A minibinder against a SWIM-type domain-containing protein from Microctonus aethiopoides

The target, which may be a single domain of this protein, has the sequence: MYISEQKICRWGNTNPSKRNYIESKKIASAEHIVKCGKLSETNNNDEVTFVAFCMQTSNLRNKPHEINCSVSCNGKILSMVCTCKAGLGEKCKHTFGTLFYCTLIDLNTLPMLS

The starting binder, 65 residues arranged in three helices, has the sequence: NAQQMLQQMQKRLTAMAQNPSIFELEFYAEFAQAKSNAVKDDPDLREQYRQLYERAKELVAEAAQ

The two are predicted to dock like this:
């Protein structure tokens, strides 16, 4: 299962002409998403719960931001909570960057992280 | 690992070719180019990413006509 750009735009109320869209794609394409996978085998058949780690663009030596993600089996974005200062609002550049990365990766094949 | 990412991208491109989206293909191409540019000391892997980039650009051109 892949997340579609259309669902990202609908979820984020954004489009290709907006700055947050453009900057978020740069995060994904600059390889700032360093790890993406599952923490538990307890996901149900109706959704995929996973975590992603995004480097801090201002200081790459800092601990990566952690994004806790949930997506339904039909690709609806349910939750995208980031540990950054804006992350409880779910609409930061790190969460959009993670979603764009997930347009390329089959969520059903995510590895377990240890 | 690097081979798992390449396999994922190959699988994704095959699926995208069945229902092309110019915006998604352009993002794919940008990502493939970044992967190719980041490869060190592995010219075969670098070339495989570059070929994915070229194929995605071909699909954009086909979808745009």
């Amino acid at each position: 299962m892949y997340i579609s750009e259309q669902k990202i735009c609908r979820w984020g109320n954004t489009n290709p002409s907006k700055r947050n869209y453009i900057e978020s794609k740069k995060i994904a394409s600059a390889e700032h998403i360093v790890k993406c996978g599952k923490l538990s085998e307890t996901n149900n058949n109706d959704e995929v719960t996973f975590v992603a780690f995004c480097m801090q663009t201002s200081n790459l030596r800092n601990k990566p931001h952690e994004i806790n993600c949930s997506v339904s089996c039909n690709g609806k974005i349910l939750s995208m909570v980031c540990t950054c200062k804006a992350g409880l609002g779910e609409k930061c550049k790190h969460t959009f960057g993670t979603l764009f990365y997930c347009t390329l990766i089959d969520l059903n094949t995510l590895p377990m992280l240890s | 690992n690097a081979q798992q990412m390449l396999q994922q991208m190959q699988k994704r491109l095959t699926a995208m070719a069945q229902n092309p989206s110019i915006f998604e293909l352009e993002f794919y191409a940008e990502f493939a180019q970044a992967k190719s540019n980041a490869v060190k000391d592995d010219p075969d892997l670098r070339e495989q990413y570059r070929q994915l980039y070229e194929r995605a650009k071909e699909l954009v051109a086909e979808a745009a006509q």

The target site combines a hydrophobic patch, made of Ala28, Phe100, Tyr101, Leu104 and Ile105, with polar and charged residues such as Glu5, Lys25, Ser29, Glu31, Thr103 and Asp106. Its loops also contribute Tyr2 and Pro16. The binder meets this surface with its first two helices.

All structures here are computed, and so is every judgment that binding rises, falls or holds; nothing is measured. Each step applies one or more replacements to the incumbent, the best design so far.

The first step changes binder Phe23 to His in helix 2, where the phenyl ring rests against target Glu5. The variant ranks better and becomes the incumbent. His23 now lies against target Pro16. A smaller, polar ring probably suits this partly charged region better than a purely hydrophobic one.

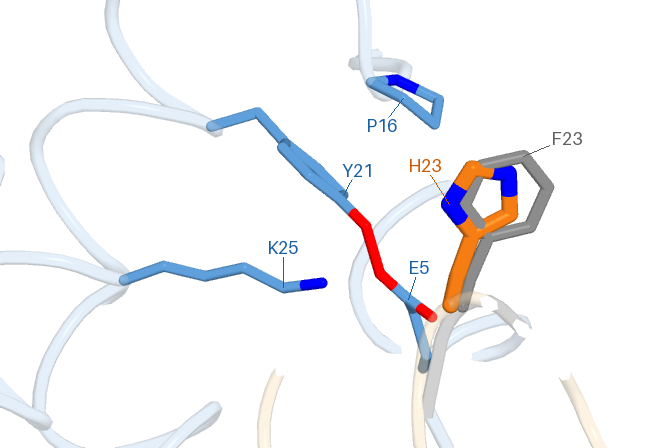
Phe23 to His beside target Glu5, Pro16, Tyr21 and Lys25, with the old side chain gray, the new one orange and target residues blue. Dashes in these pictures mark polar contacts in a single prediction; the text counts only contacts that most of the models share.

The next step pairs Ser21 to Asn with Glu30 to Met. Binder Ser21 sits in a loop without lasting target contact, while Glu30, in helix 2, only grazes target Ser29. Predicted affinity is higher, and both replacements are kept. Asn21 remains free of the target, whereas Met30 settles against Ser29. Exchanging a carboxylate, which is costly to remove from water, for a flexible nonpolar chain is a plausible source of the gain, although neither replacement is tested alone.

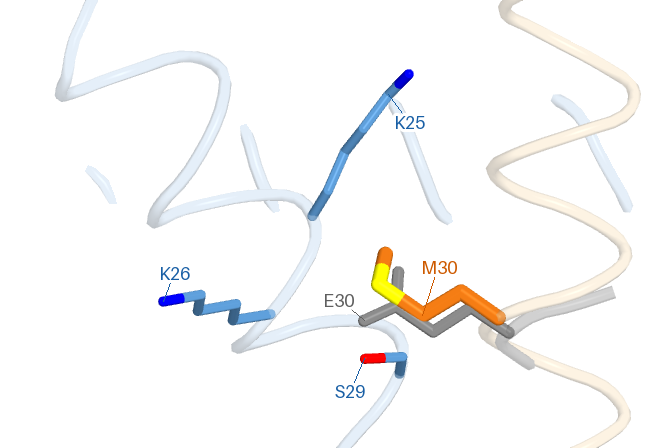
Glu30 to Met, with target Lys25, Lys26 and Ser29.

Lys11 to Glu reverses a charge on binder helix 1. The lysine forms a salt bridge with target Asp106 in the starting model, though in the incumbent it only brushes Asp106 and Tyr2. The modelled interaction gets much weaker, so Lys11 stays. The variant cannot be placed reliably on the target. Repulsion between Glu11 and Asp106 is the likely cause, since charges act on each other even without close packing.

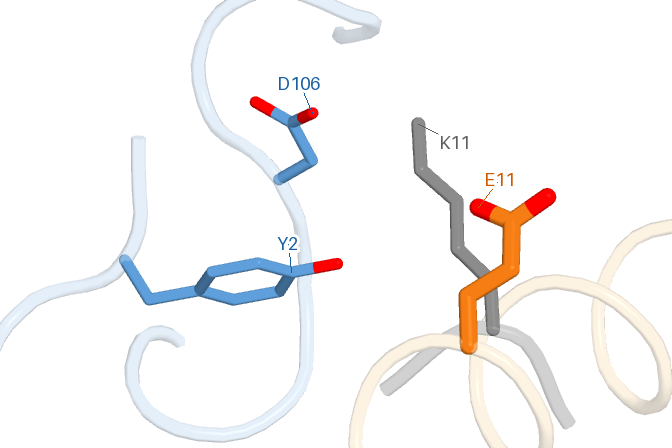
Lys11 to Glu, laid onto the incumbent's pose near target Tyr2 and Asp106.

Three replacements in helix 2 then come together: His23 to Asp, Phe31 to Val and Ser36 to Ala. Binder His23 touches target Pro16, Phe31 spans target Ala28, Ser29, Tyr101 and Leu104, and Ser36 has no regular partner. This combination underperforms in silico and is dropped. Asp23 brings a negative charge close to target Glu5, and Val31 reaches only Ser29 and Leu104. Either could contribute to the loss, which occurs despite a new hydrogen bond from binder Gln8 to the backbone of target Asp106.

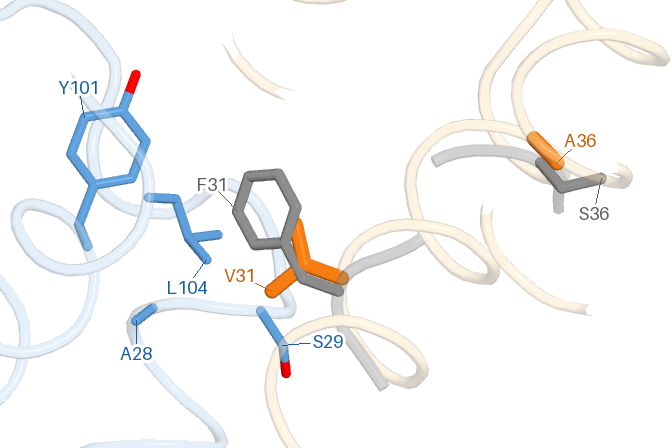
Phe31 to Val and Ser36 to Ala, with target Ala28, Ser29, Tyr101 and Leu104.

Ser36 to Ala is next made alone, at a binder position that does not engage the target. The ranking is about the same, and the serine is retained. Alanine makes no lasting contact either. The preceding loss therefore probably arises at position 23, position 31 or both.

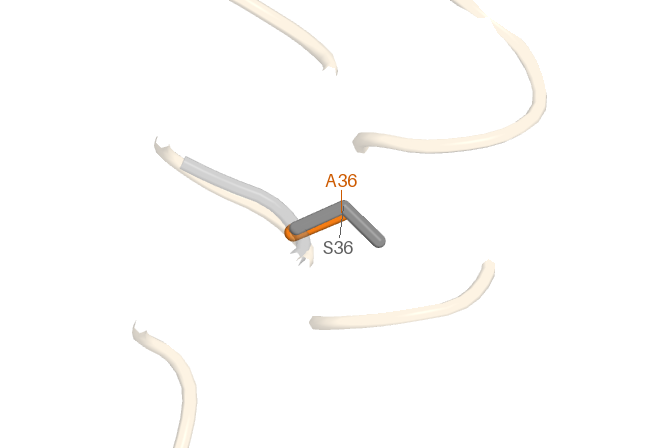
Ser36 to Ala, with no target residue near enough to draw.

Another step combines Arg12 to Tyr, His23 to Leu and Phe31 to Ile. Binder Arg12, in helix 1, lies against target Tyr2 and Leu104 and hydrogen-bonds to the backbone of Thr103. His23 meets target Pro16, and Phe31 covers target Ala28, Ser29, Tyr101 and Leu104. The variant ranks far worse and is discarded. With no dependable model of the complex, the cause is uncertain, but losing the arginine's hydrogen bond and losing the broad ring at 31 are both candidates.

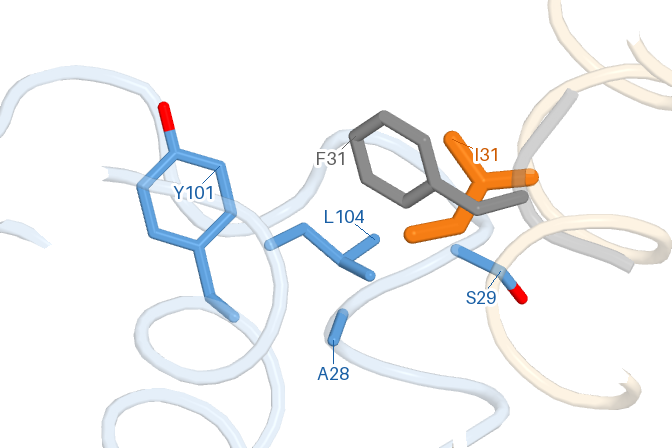
Phe31 to Ile, overlaid on the incumbent's pose with target Ala28, Ser29, Tyr101 and Leu104.

Gln4 to Glu adds a negative charge early in binder helix 1, where the glutamine has no persistent target contact. Predicted affinity is essentially unchanged, and the incumbent stands. Glu4 also finds no partner, which may explain why an acid is tolerated here and not at position 11.

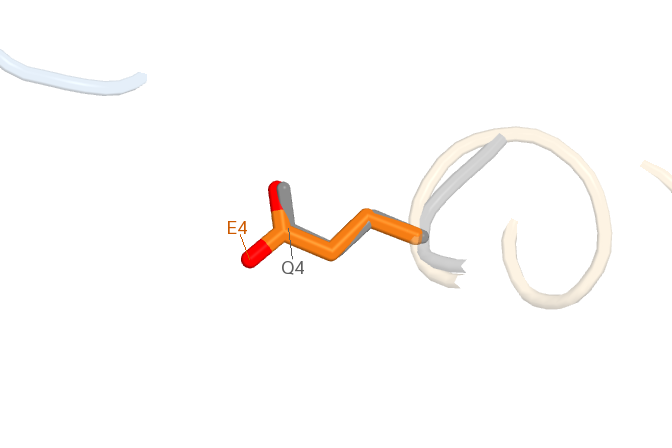
Gln4 to Glu, with no target residue within drawing range.

Arg12 to Leu puts a short hydrophobic side chain in place of the binder residue that engages target Tyr2, Thr103 and Leu104. Predicted affinity is far lower, and Arg12 is kept. No convincing bound arrangement emerges. This single replacement shows that the position matters in itself, probably because leucine has neither the reach of arginine nor a side-chain donor for the Thr103 backbone.

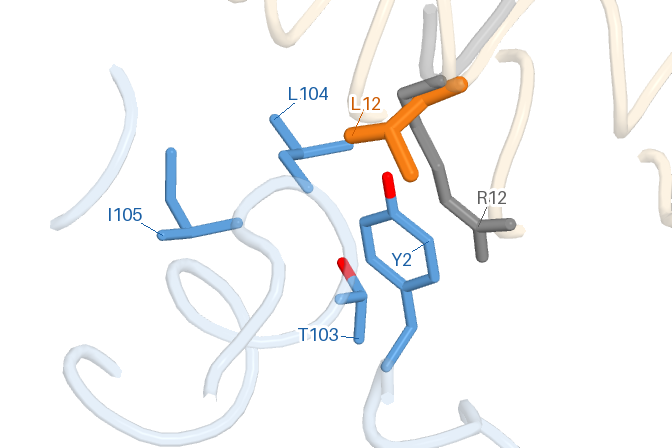
Arg12 to Leu, laid onto the incumbent's pose among target Tyr2, Thr103, Leu104 and Ile105.

Arg12 to Met is then tried with His23 to Leu and Met30 to Thr. On the target, the arginine contacts Tyr2, Thr103 and Leu104, the histidine Pro16, and the methionine Ser29. The variant underperforms severely in silico and is set aside. Its position on the target is unresolved. Methionine at 12 offers a long, flexible chain but no guanidinium group, so the result fits a need for arginine, although the other two replacements may share the blame.

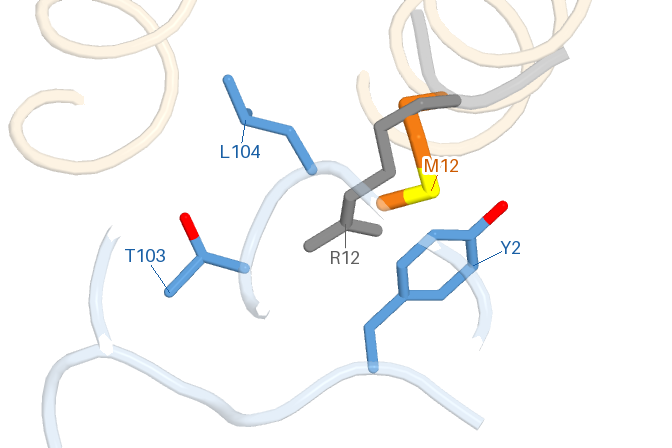
Arg12 to Met, superimposed on the incumbent's pose with target Tyr2, Thr103 and Leu104.

The following step makes Thr14 to Val and Ala15 to Leu in helix 1, and Tyr28 to Phe in helix 2. Of the old binder residues, only Tyr28 has a consistent contact, with target Leu104. The modelled interaction gets stronger, and all three replacements enter the incumbent. Leu15 reaches target Tyr2, Phe28 still meets Leu104, and Val14 stays out of contact. Elsewhere, binder His23 gains contact with target Glu5, and binder Met30 with target Lys26. Leucine covering part of the Tyr2 ring is an attractive explanation, but this step does not isolate it.

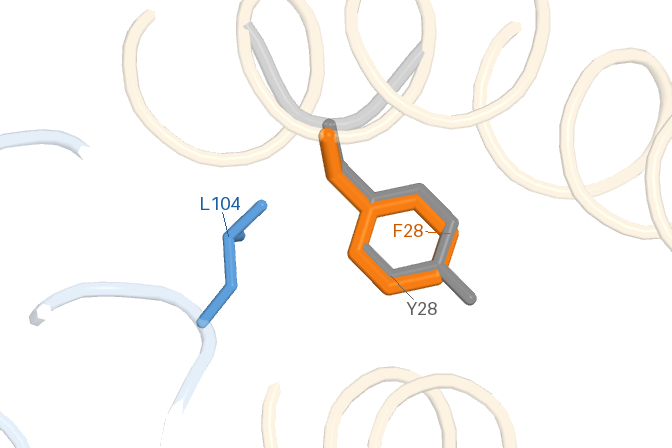
Tyr28 to Phe beside target Leu104.

Asn21 to Arg and Phe28 to Gly come next. The binder's loop asparagine makes only glancing contact with target Glu5, while the phenylalanine leans on target Leu104. The pair ranks far worse, and neither is adopted. The model gives no trustworthy placement. Glycine removes the ring and tends to destabilize helices, making it the likelier cause, though an effect of Arg21 cannot be excluded.

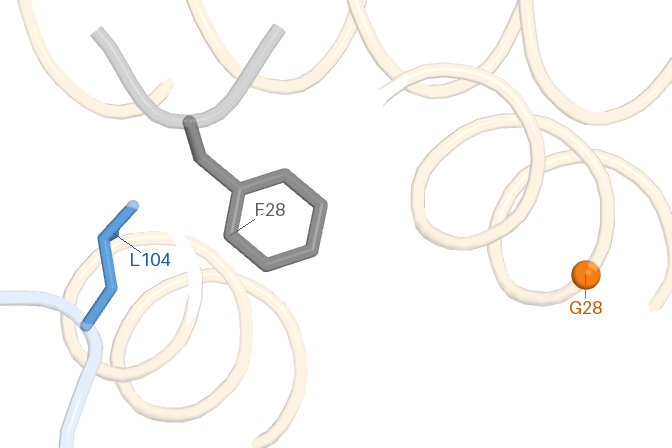
Phe28 to Gly, overlaid on the incumbent's pose next to target Leu104.

Arg12 to Trp, Glu24 to Asn and Phe27 to Leu are made together. Binder Arg12 contacts target Tyr2, Thr103 and Leu104 as before. In helix 2, Glu24 lies against target Glu5 and hydrogen-bonds to its backbone, and Phe27 nestles among target Lys25, Ala28, Phe100 and Leu104. Predicted affinity falls sharply, leaving the incumbent in place. No reliable complex is obtained. Two backbone hydrogen bonds and an aromatic contact are put at risk at once, so the role of Phe27 cannot be separated from the rest.

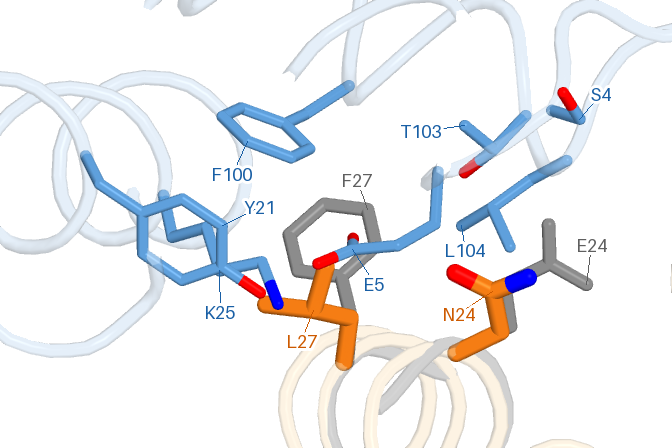
Phe27 to Leu and Glu24 to Asn, laid onto the incumbent's pose with target Ser4, Glu5, Tyr21, Lys25, Phe100, Thr103 and Leu104.

Gln3 to Arg in helix 1 and Gln33 to Glu in helix 2 alter two binder residues that lack stable target contacts. The variant ranks about level with the incumbent and is not taken up. Neither new side chain engages the target, so their charges presumably face solvent.

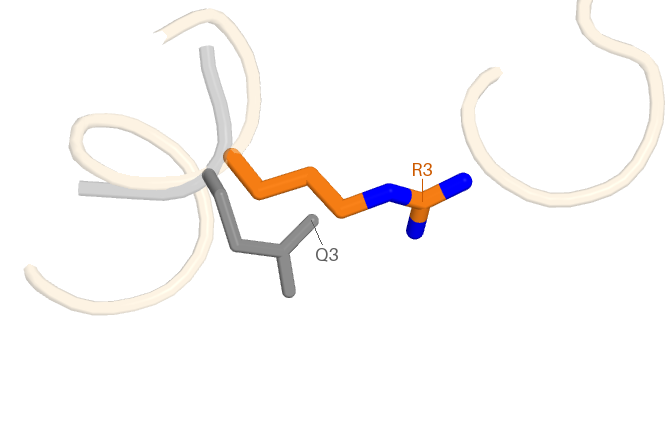
Gln3 to Arg, with no target residue close enough to show.

Gln4 to Glu is then paired with Gln33 to Glu, again at binder positions off the interface. The modelled interaction holds roughly steady, and both glutamines remain. The glutamates make no lasting contacts, suggesting that a modest shift in net charge matters little at these positions.

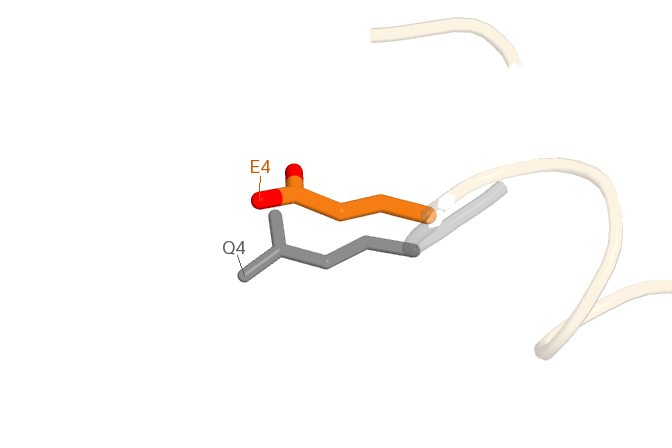
Gln4 to Glu, with no target residue near enough to appear.

Phe28 to Tyr restores the starting residue where the binder's ring rests on target Leu104. The two designs perform about equally in silico, and Phe28 stays. Tyrosine makes the same contact, so its hydroxyl seems unimportant. By inference, the earlier gain involving this position comes from Leu15, Val14 or both, with the contacts pointing toward Leu15.

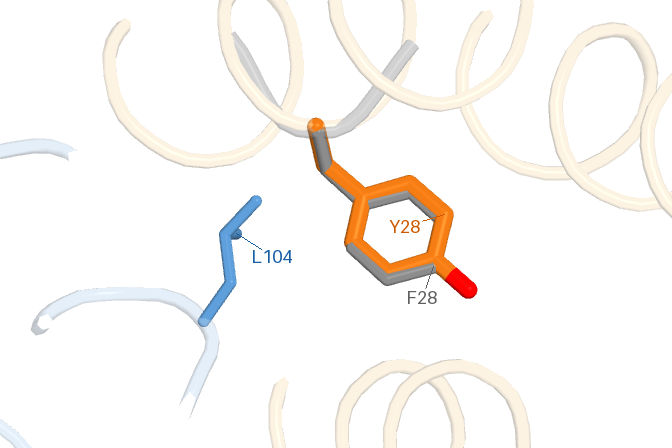
Phe28 to Tyr beside target Leu104.

Glu24 to His replaces the binder carboxylate that sits against target Glu5 and hydrogen-bonds to its backbone. The modelled interaction becomes far weaker, and Glu24 is retained. His24 instead touches and hydrogen-bonds to target Thr103. Meanwhile, binder Met5 loses target Tyr101, His23 loses target Glu5, and Met30 loses target Lys26. The glutamate appears to hold the binder in register, a role that a hydrogen bond elsewhere does not fill. Although Glu24 and Glu5 are both acidic, the bond is to the main chain, whose amide is a good partner for a carboxylate.

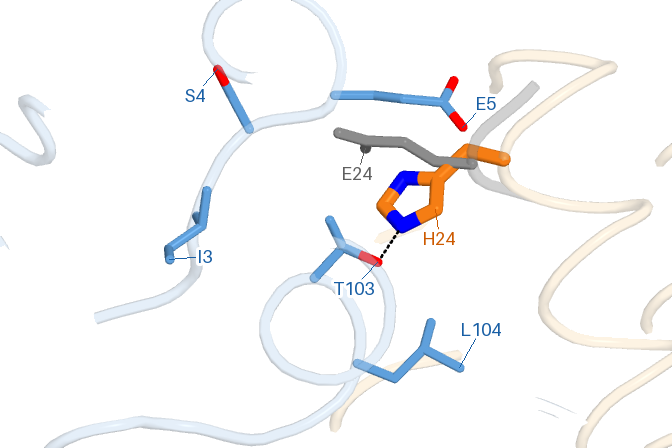
Glu24 to His, with target Ile3, Ser4, Glu5, Thr103 and Leu104.

Ala2 to Ser in helix 1 is combined with Tyr53 to His and Ala63 to Lys in helix 3. None of these binder residues is in regular contact with the target. Predicted affinity hardly moves, and the replacements are not carried forward. The new residues also lie off the interface, which probably accounts for their neutrality.

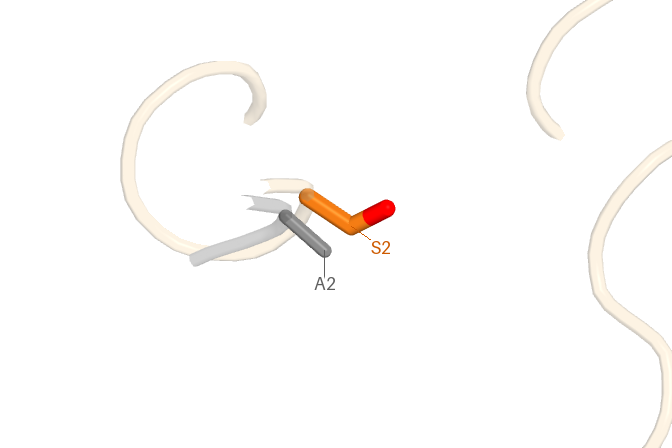
Ala2 to Ser, with no target residue close enough to draw.

The best design overall carries Thr14 to Val, Ala15 to Leu, Ser21 to Asn, Phe23 to His, Tyr28 to Phe and Glu30 to Met. It ranks far better than the start, and its interface is predicted with confidence. Its sequence is: NAQQMLQQMQKRLVLMAQNPNIHELEFFAMFAQAKSNAVKDDPDLREQYRQLYERAKELVAEAAQ

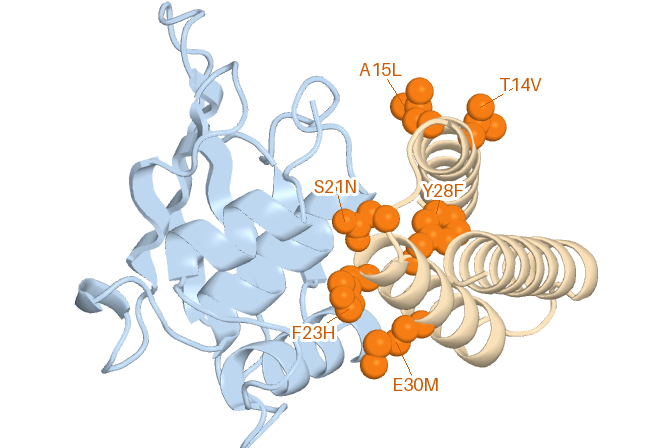
The whole final complex, with the target pale blue, the binder pale orange and side chains that differ from the start as orange spheres.

Against this target, the predictions favor a binder that combines an aromatic cluster with specific polar contacts. Binder Phe27, Phe28 and Phe31 gather around target Leu104, and tyrosine serves about equally at 28, although the case for large rings rests on combined replacements. Single replacements support three charged binder residues: Arg12 for the backbone of target Thr103, Glu24 for the backbone of target Glu5, and Lys11, which forms a salt bridge with target Asp106 in the final model.

Around this core, the models favor histidine over phenylalanine at binder position 23, beside target Glu5 and Pro16. Nonpolar side chains at binder positions 15 and 30 accompany predicted gains, with leucine on target Tyr2 and methionine along target Lys25, Lys26 and Ser29. The predictions disfavor an acid at binder position 11 and the loss of Arg12 or Glu24, and less certainly an acid at 23 or smaller side chains at 27, 28 and 31. Replacements confined to positions off the interface make little predicted difference.